User: The target is a bacteriocin immunity protein from Lactobacillus.

Target sequence: MKLVHGFLVVLKSGVNGGKNMKNPMEGVGTHPDISPKDNEFMIKVRELVDSDPDLLGNSDIMKLVKVALFRAGKNEPVHEIANELDDGLSGYLAKNDFKAPAGVKKLQAELQKYIEV

Starting minibinder: PEELFREAEELYREAEALAARRTEKNVEHIQNLMNRFIDTASVLNDFMPLSEEDYERLLDLSRRMLKLARKQGFDTIAKKVERLIAEVEAKRNS

Reply: Every structure and every effect on binding described here comes from computation rather than experiment.

User: Judge the design with binder mutations Ser42Asn and Lys80Tyr: does predicted binding drop?

Reply: No, it climbs, and this design becomes the incumbent. The binder's Lys80 forms a salt bridge with target Asp50 but sits near the like-charged target Arg46. Tyrosine rests against Asp50 and hydrogen-bonds to it, plausibly keeping a partner while removing the repulsion. Binder position 42 touches target Lys66 before and after. Neither mutation can be credited alone.

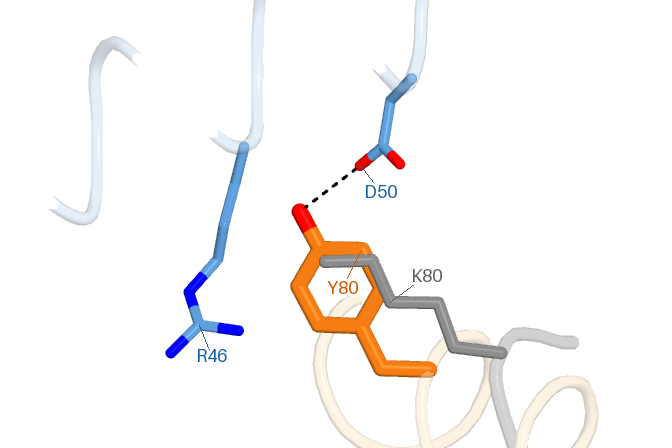
Lys80Tyr beside target Arg46 and Asp50, with the old side chain gray, the new one orange and target residues blue. Dashes in these pictures mark polar contacts in a single prediction; only those that persist from model to model count as bonds in the text.

User: Is the design with Glu7Leu and Lys25Glu predicted to outperform the incumbent at binding?

Reply: No, it underperforms, and the incumbent stays. Binder Glu7 has a salt bridge to target Lys74 and a hydrogen bond to target His31. Leucine can form neither and only grazes that patch, which probably explains the loss, since binder position 25 has no lasting contact either way.

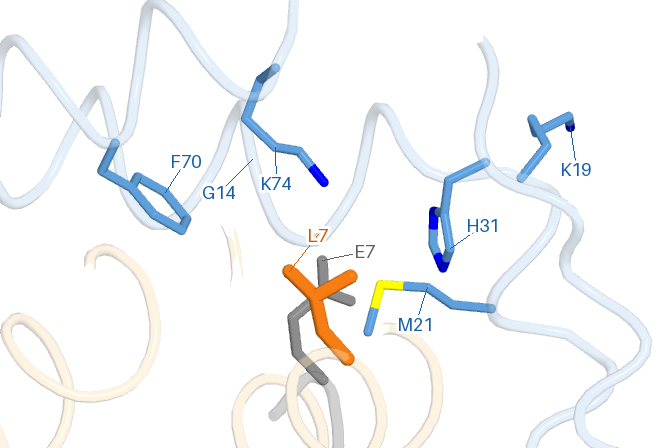
Glu7Leu near target His31, Phe70 and Lys74.

User: True or false: Arg6Glu, Asn35Leu and Ala78Glu together make a weaker predicted binder.

Reply: False, it is predicted to be stronger, and all three carry forward. Binder Leu35 lies against target Arg46 as the asparagine does, and may better suit the arginine's hydrocarbon stem. Binder positions 6 and 78 make no stable contact, but the net charge grows more negative and the pose moves, so the cause is uncertain.

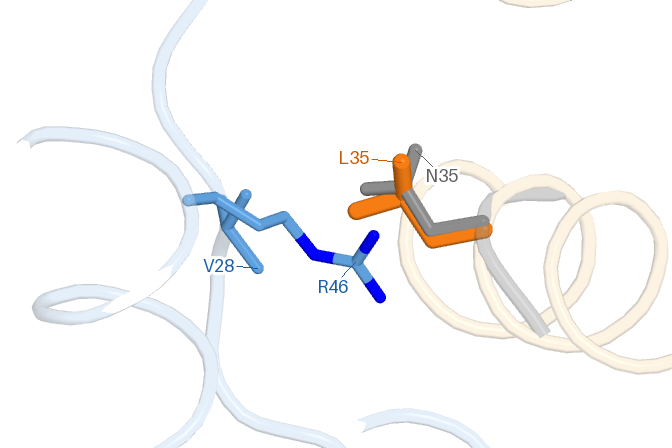
Asn35Leu with target Val28 and Arg46, the old binder overlaid on the new pose.

User: Say whether Arg36Phe with Thr76Glu hurts or helps predicted binding.

Reply: It hurts badly. In the incumbent, binder Arg36 leans on target Ile34, while binder Thr76 has no regular partner. The variant cannot be placed reliably, so its contacts are unknown. A rigid ring may fit poorly where a flexible, charged chain sits.

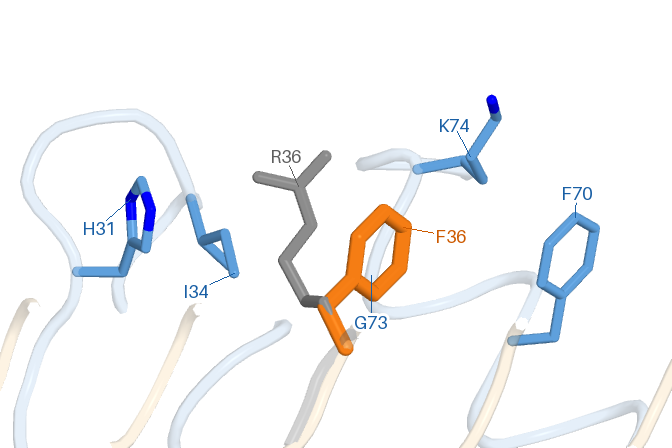
Arg36Phe laid onto the earlier pose, near target Ile34, Phe70 and Gly73.

User: Judge the design with Glu7Val and Glu28Lys: does modelled binding drop?

Reply: Yes, it drops steeply. Valine at binder position 7 gives up the salt bridge to target Lys74, and the binder repositions. This again suggests that the acid matters, although the charge reversal at binder position 28 could contribute without direct contact.

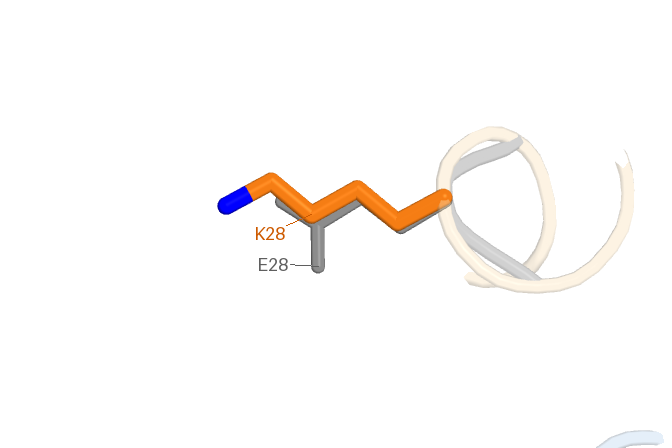
Glu28Lys, the old binder overlaid on the new pose, with no target residue close enough to draw.

User: Does the design with Asp46Leu and Arg83Glu outperform the incumbent in computed binding?

Reply: No, it underperforms by a wide margin. Binder Leu46 touches target Lys63 and Lys66 but cannot replace the aspartate's salt bridge to Lys66. Binder position 83 loses its faint contact with target Asp50 and Leu56, and the pose changes. A greasy side chain probably suits those lysines poorly, and Asp50 may repel the new glutamate.

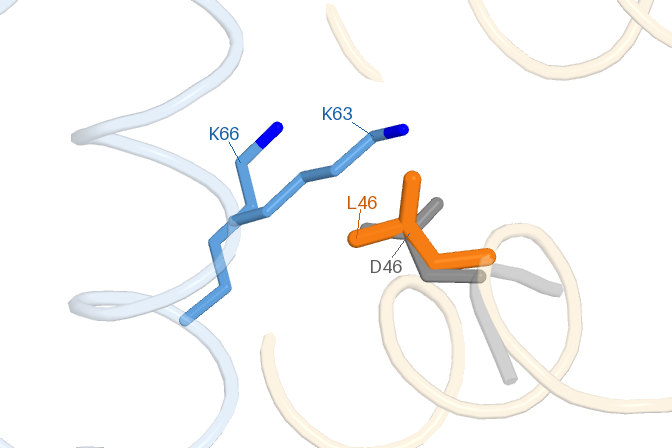
Asp46Leu beside target Lys63 and Lys66.

User: True or false: Glu7Lys with Phe47Asp weakens predicted binding.

Reply: True, it becomes far weaker, and no dependable pose emerges. A positive charge replaces the partner of target Lys74, while a small acid replaces the ring lying against target Lys63 and Val67. Charge repulsion and lost hydrophobic packing are both plausible causes.

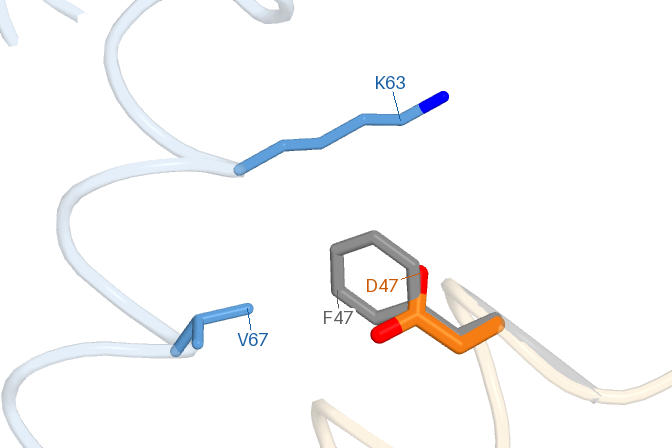
Phe47Asp laid onto the earlier pose, with target Lys63 and Val67.

User: Say whether Thr40Met with Asn42Tyr hurts or helps modelled binding.

Reply: It hurts. Binder position 40 still meets target Phe70, and position 42 still meets target Lys66, but the binder settles differently. It gains contacts along the target's Gly29 to His31 loop and loses some packing against target Lys63, Phe70 and Lys74. The larger side chains may nudge it off its seat.

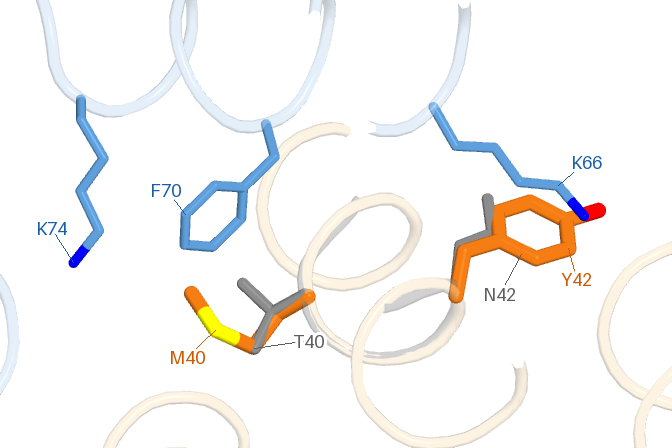
Thr40Met and Asn42Tyr with target Lys66, Phe70 and Lys74, shown in the new pose.

User: Judge the design with His29Tyr, Arg36Lys and Arg83Gly: is binding expected to drop?

Reply: Yes, sharply. Binder Tyr29 extends the histidine's contact with target His31 to Thr30 and Pro32, and adds a hydrogen bond to His31. However, the pose moves, binder position 36 trades target Ile34 for Gly73, and binder Gly83 loses touch with the target. Glycine may also loosen its helix. More loop contact evidently does not ensure a better design.

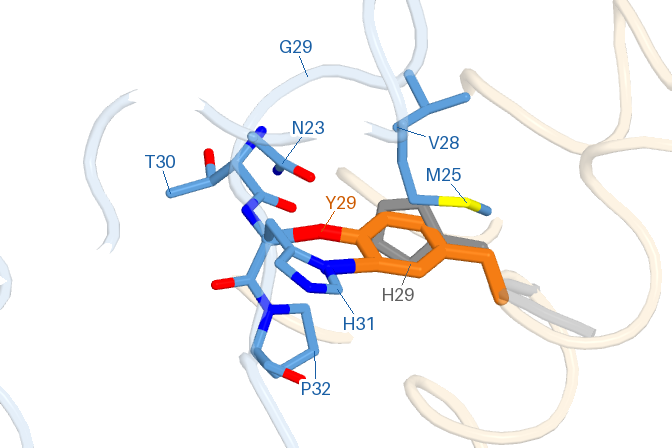
His29Tyr by target Thr30, His31 and Pro32, shown in the new pose.

User: Is the design with Asn32Thr and Asp39Tyr predicted to outperform the incumbent?

Reply: No, it falls far short. Binder Tyr39 keeps the aspartate's contacts with target Leu69 and Phe70 but forfeits the salt bridge to target Arg46, and the binder shifts. Binder position 32 merely swaps a glancing contact with target Asn39 for one with Ile34, so the lost charge pair is the likelier cause.

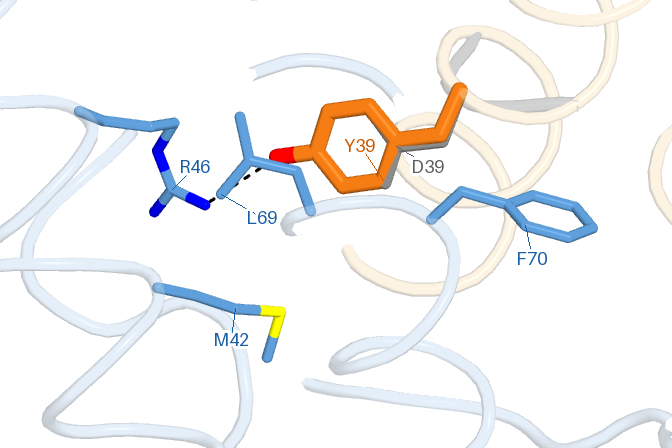
Asp39Tyr among target Arg46, Leu69 and Phe70, shown in the new pose.

User: True or false: Glu24Lys, Val43Leu and Phe47Ala make a weaker binder in the predictions.

Reply: True, much weaker. Binder Ala47 abandons the ring's contacts with target Lys63 and Val67, only brushing Leu3 and Val4. In the altered pose, binder Leu43 reaches target Phe7 and Val67 as well as Phe70, while binder position 24 stays unengaged. Removing the large hydrophobic ring looks like the main cost.

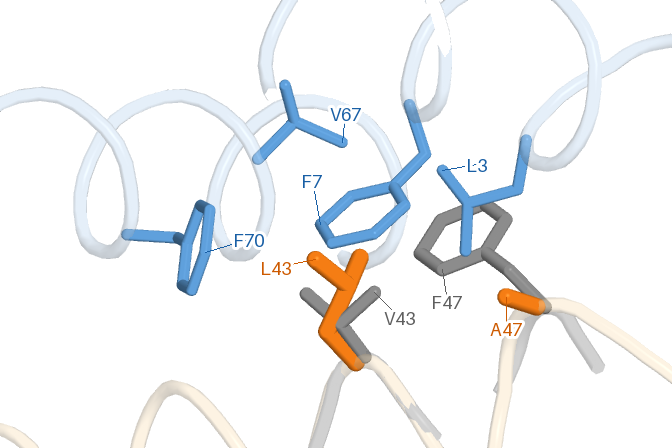
Val43Leu and Phe47Ala with target Leu3, Phe7, Val67 and Phe70, shown in the new pose.

User: Say whether combining Asp39Asn, Asp46Pro and Arg83Asn hurts or helps computed binding.

Reply: It hurts greatly, leaving no trustworthy pose. The binder loses the acids that pair with target Arg46 and Lys66, along with the arginine that skims target Asp50 and Leu56. Proline may also distort the binder's second helix, which supplies most of the interface.

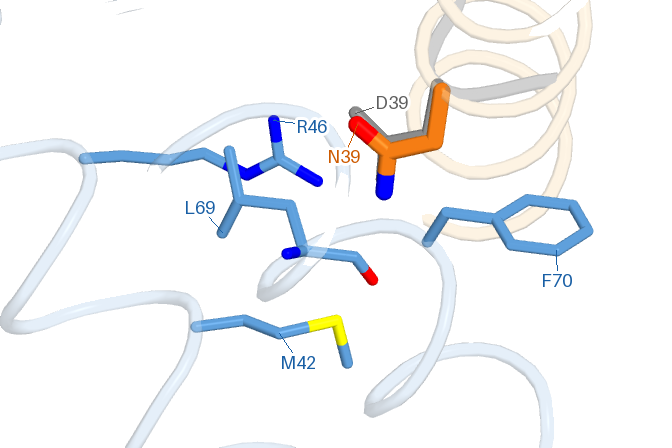
Asp39Asn laid onto the earlier pose, near target Arg46, Leu69 and Phe70.

User: Judge the design with Glu7Leu, Arg36Phe and Asn42Asp: does predicted binding drop?

Reply: Yes, it drops a long way. As the pose changes, binder Phe36 leaves target Ile34 for Phe70, Gly73 and Lys74, and binder Asp42 stays against target Lys66. Binder Leu7 cannot form the salt bridge to Lys74. The new aromatic contacts apparently fail to make up for what is lost.

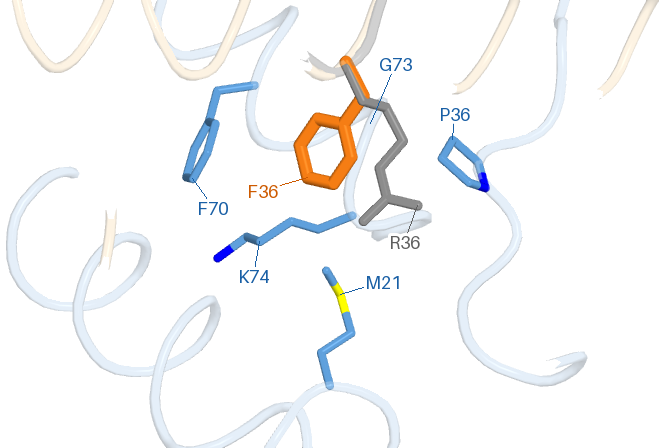
Arg36Phe near target Phe70, Gly73 and Lys74, shown in the new pose.

User: Does the design with Asn32Ser and Thr76Ile outperform the incumbent in modelled binding?

Reply: No, it underperforms. Binder position 32 goes from grazing target Asn39 to touching Gly29 and His31, with a hydrogen bond to the Gly29 backbone. Binder Ile76 picks up faint contacts around target Met21. The accompanying shift costs binder Glu7 its packing against target Lys74, which may outweigh those additions.

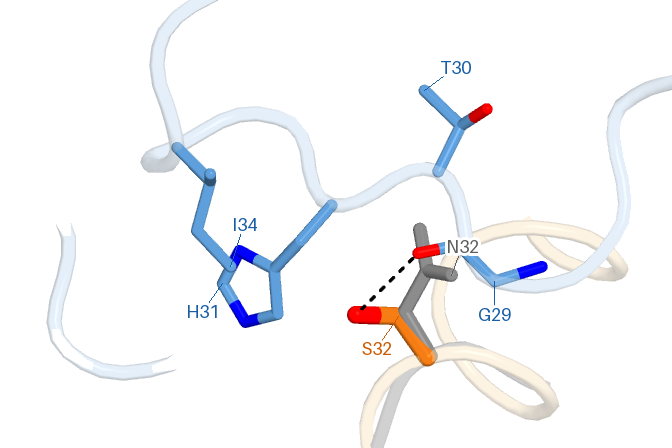
Asn32Ser by target Gly29, Thr30 and His31, shown in the new pose.

User: True or false: Asp39Phe with Thr40Leu is expected to weaken binding.

Reply: True, severely, and the binder has no convincing placement. Both original residues touch target Phe70, so hydrophobic replacements might seem suitable. But phenylalanine cannot form the salt bridge to target Arg46, and two larger neighbors may crowd the surface.

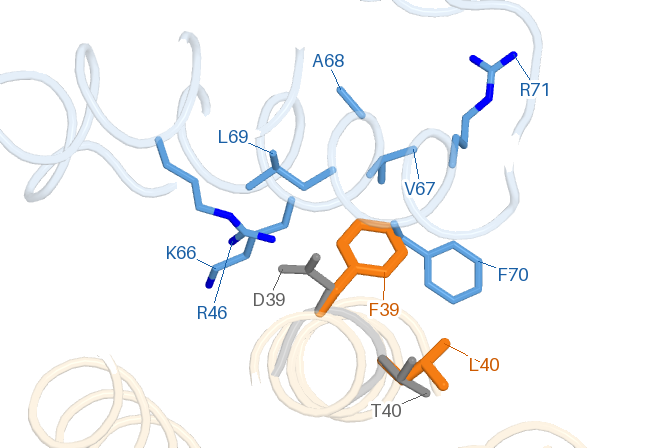
Asp39Phe and Thr40Leu laid onto the earlier pose, near target Arg46, Leu69 and Phe70.

User: Say whether Asn32Ser with Val43Leu hurts or helps predicted binding.

Reply: Neither, so the incumbent stays. Binder Leu43 keeps target Phe70 and adds Phe7, while binder Ser32 only skims target Ile34. The adjusted pose also pairs binder Arg83 with target Asp50, without net benefit. Both mutations seem tolerated, which points toward their companions in the earlier losses.

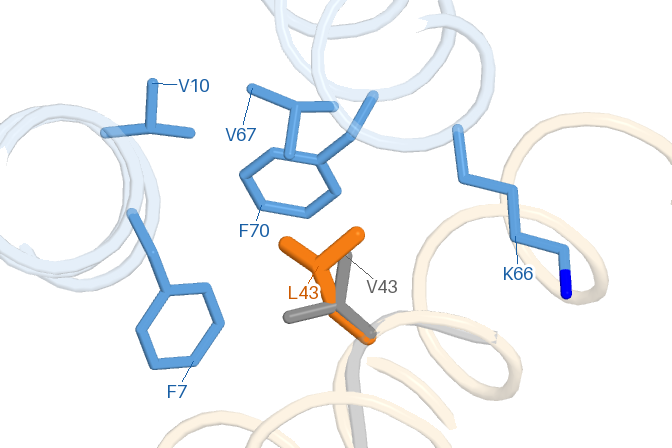
Val43Leu among target Phe7, Val67 and Phe70, shown in the new pose.

User: Judge the design with Lys25Glu and Thr76Lys: does computed binding drop?

Reply: No, it climbs, making this the incumbent. Two previously unengaged binder positions now just reach the target, Glu25 at Thr30 and Lys76 at Asp50, while binder Asp46 loses contact with target Lys63. Attraction between the new lysine and Asp50 may help, but such light contacts do not fully explain the gain.

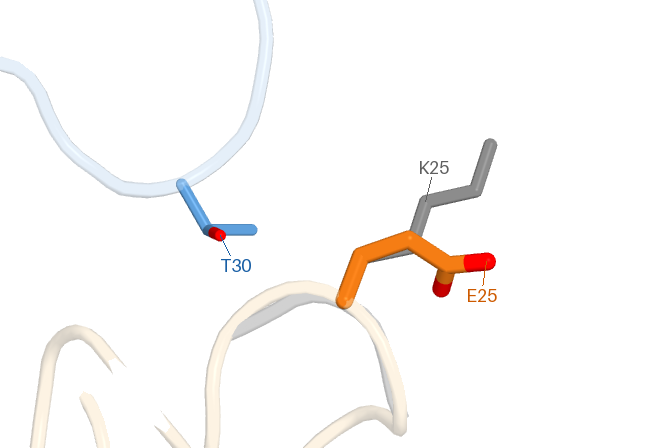
Lys25Glu near target Thr30, shown in the new pose.

User: Is the design with Glu25Ser and Val43Ala predicted to outperform that incumbent?

Reply: No, it underperforms heavily. Binder Val43 nestles among target Phe7, Leu11 and Phe70, whereas alanine no longer reaches Leu11. Binder Ser25 loses the slight touch on target Thr30, and the pose moves. An underfilled hydrophobic patch is the likeliest explanation.

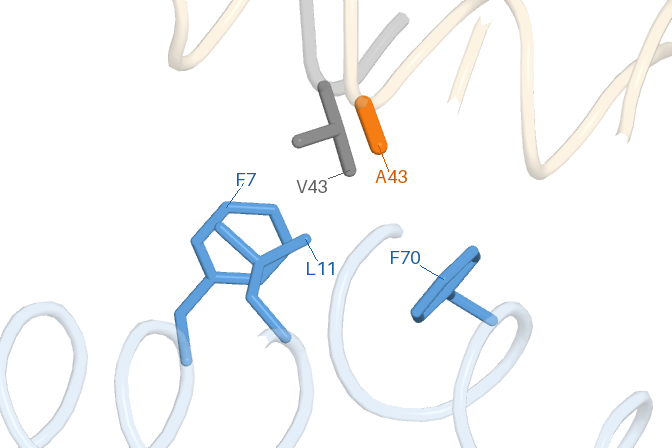
Val43Ala with target Phe7, Leu11 and Phe70.

User: Which design is best overall?

Reply: The one carrying Arg6Glu, Lys25Glu, Asn35Leu, Ser42Asn, Thr76Lys, Ala78Glu and Lys80Tyr. It is predicted to bind far better than the start, with a confidently modelled interface.

Final sequence: PEELFEEAEELYREAEALAARRTEENVEHIQNLMLRFIDTANVLNDFMPLSEEDYERLLDLSRRMLKLARKQGFDKIEKYVERLIAEVEAKRNS

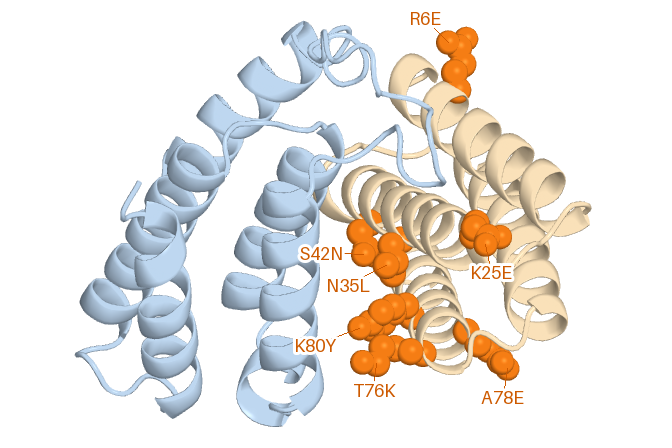
The final complex, with the target pale blue, the binder pale orange and side chains that differ from the start as orange spheres.

User: What does this target want from a binder?

Reply: The predictions favor a hydrophobic center flanked by acids. Binder Leu4, Thr40, Val43 and Phe47 cover the target's Phe7, Leu11, Val67 and Phe70. Binder position 43 appears to need valine or leucine, and position 47 a large hydrophobic ring. Around them, binder Glu7 pairs with target Lys74, binder Asp39 with target Arg46, and binder Asp46 and Glu87 with target Lys66.

At the edge, the favored binder keeps Arg36 against target Ile34 and Gly73, and presents uncharged Leu35 and Tyr80 to target Arg46, with the tyrosine hydrogen-bonding to target Asp50.

Because the mutations come in groups, these preferences are inferences. Still, the predictions argue against removing the binder's acids at 7, 39 and 46, shrinking 43 or 47, replacing Arg36, or enlarging 40 and 42 together. They favor keeping the central packing and salt bridges intact over gaining extra contacts on the target's His31 loop.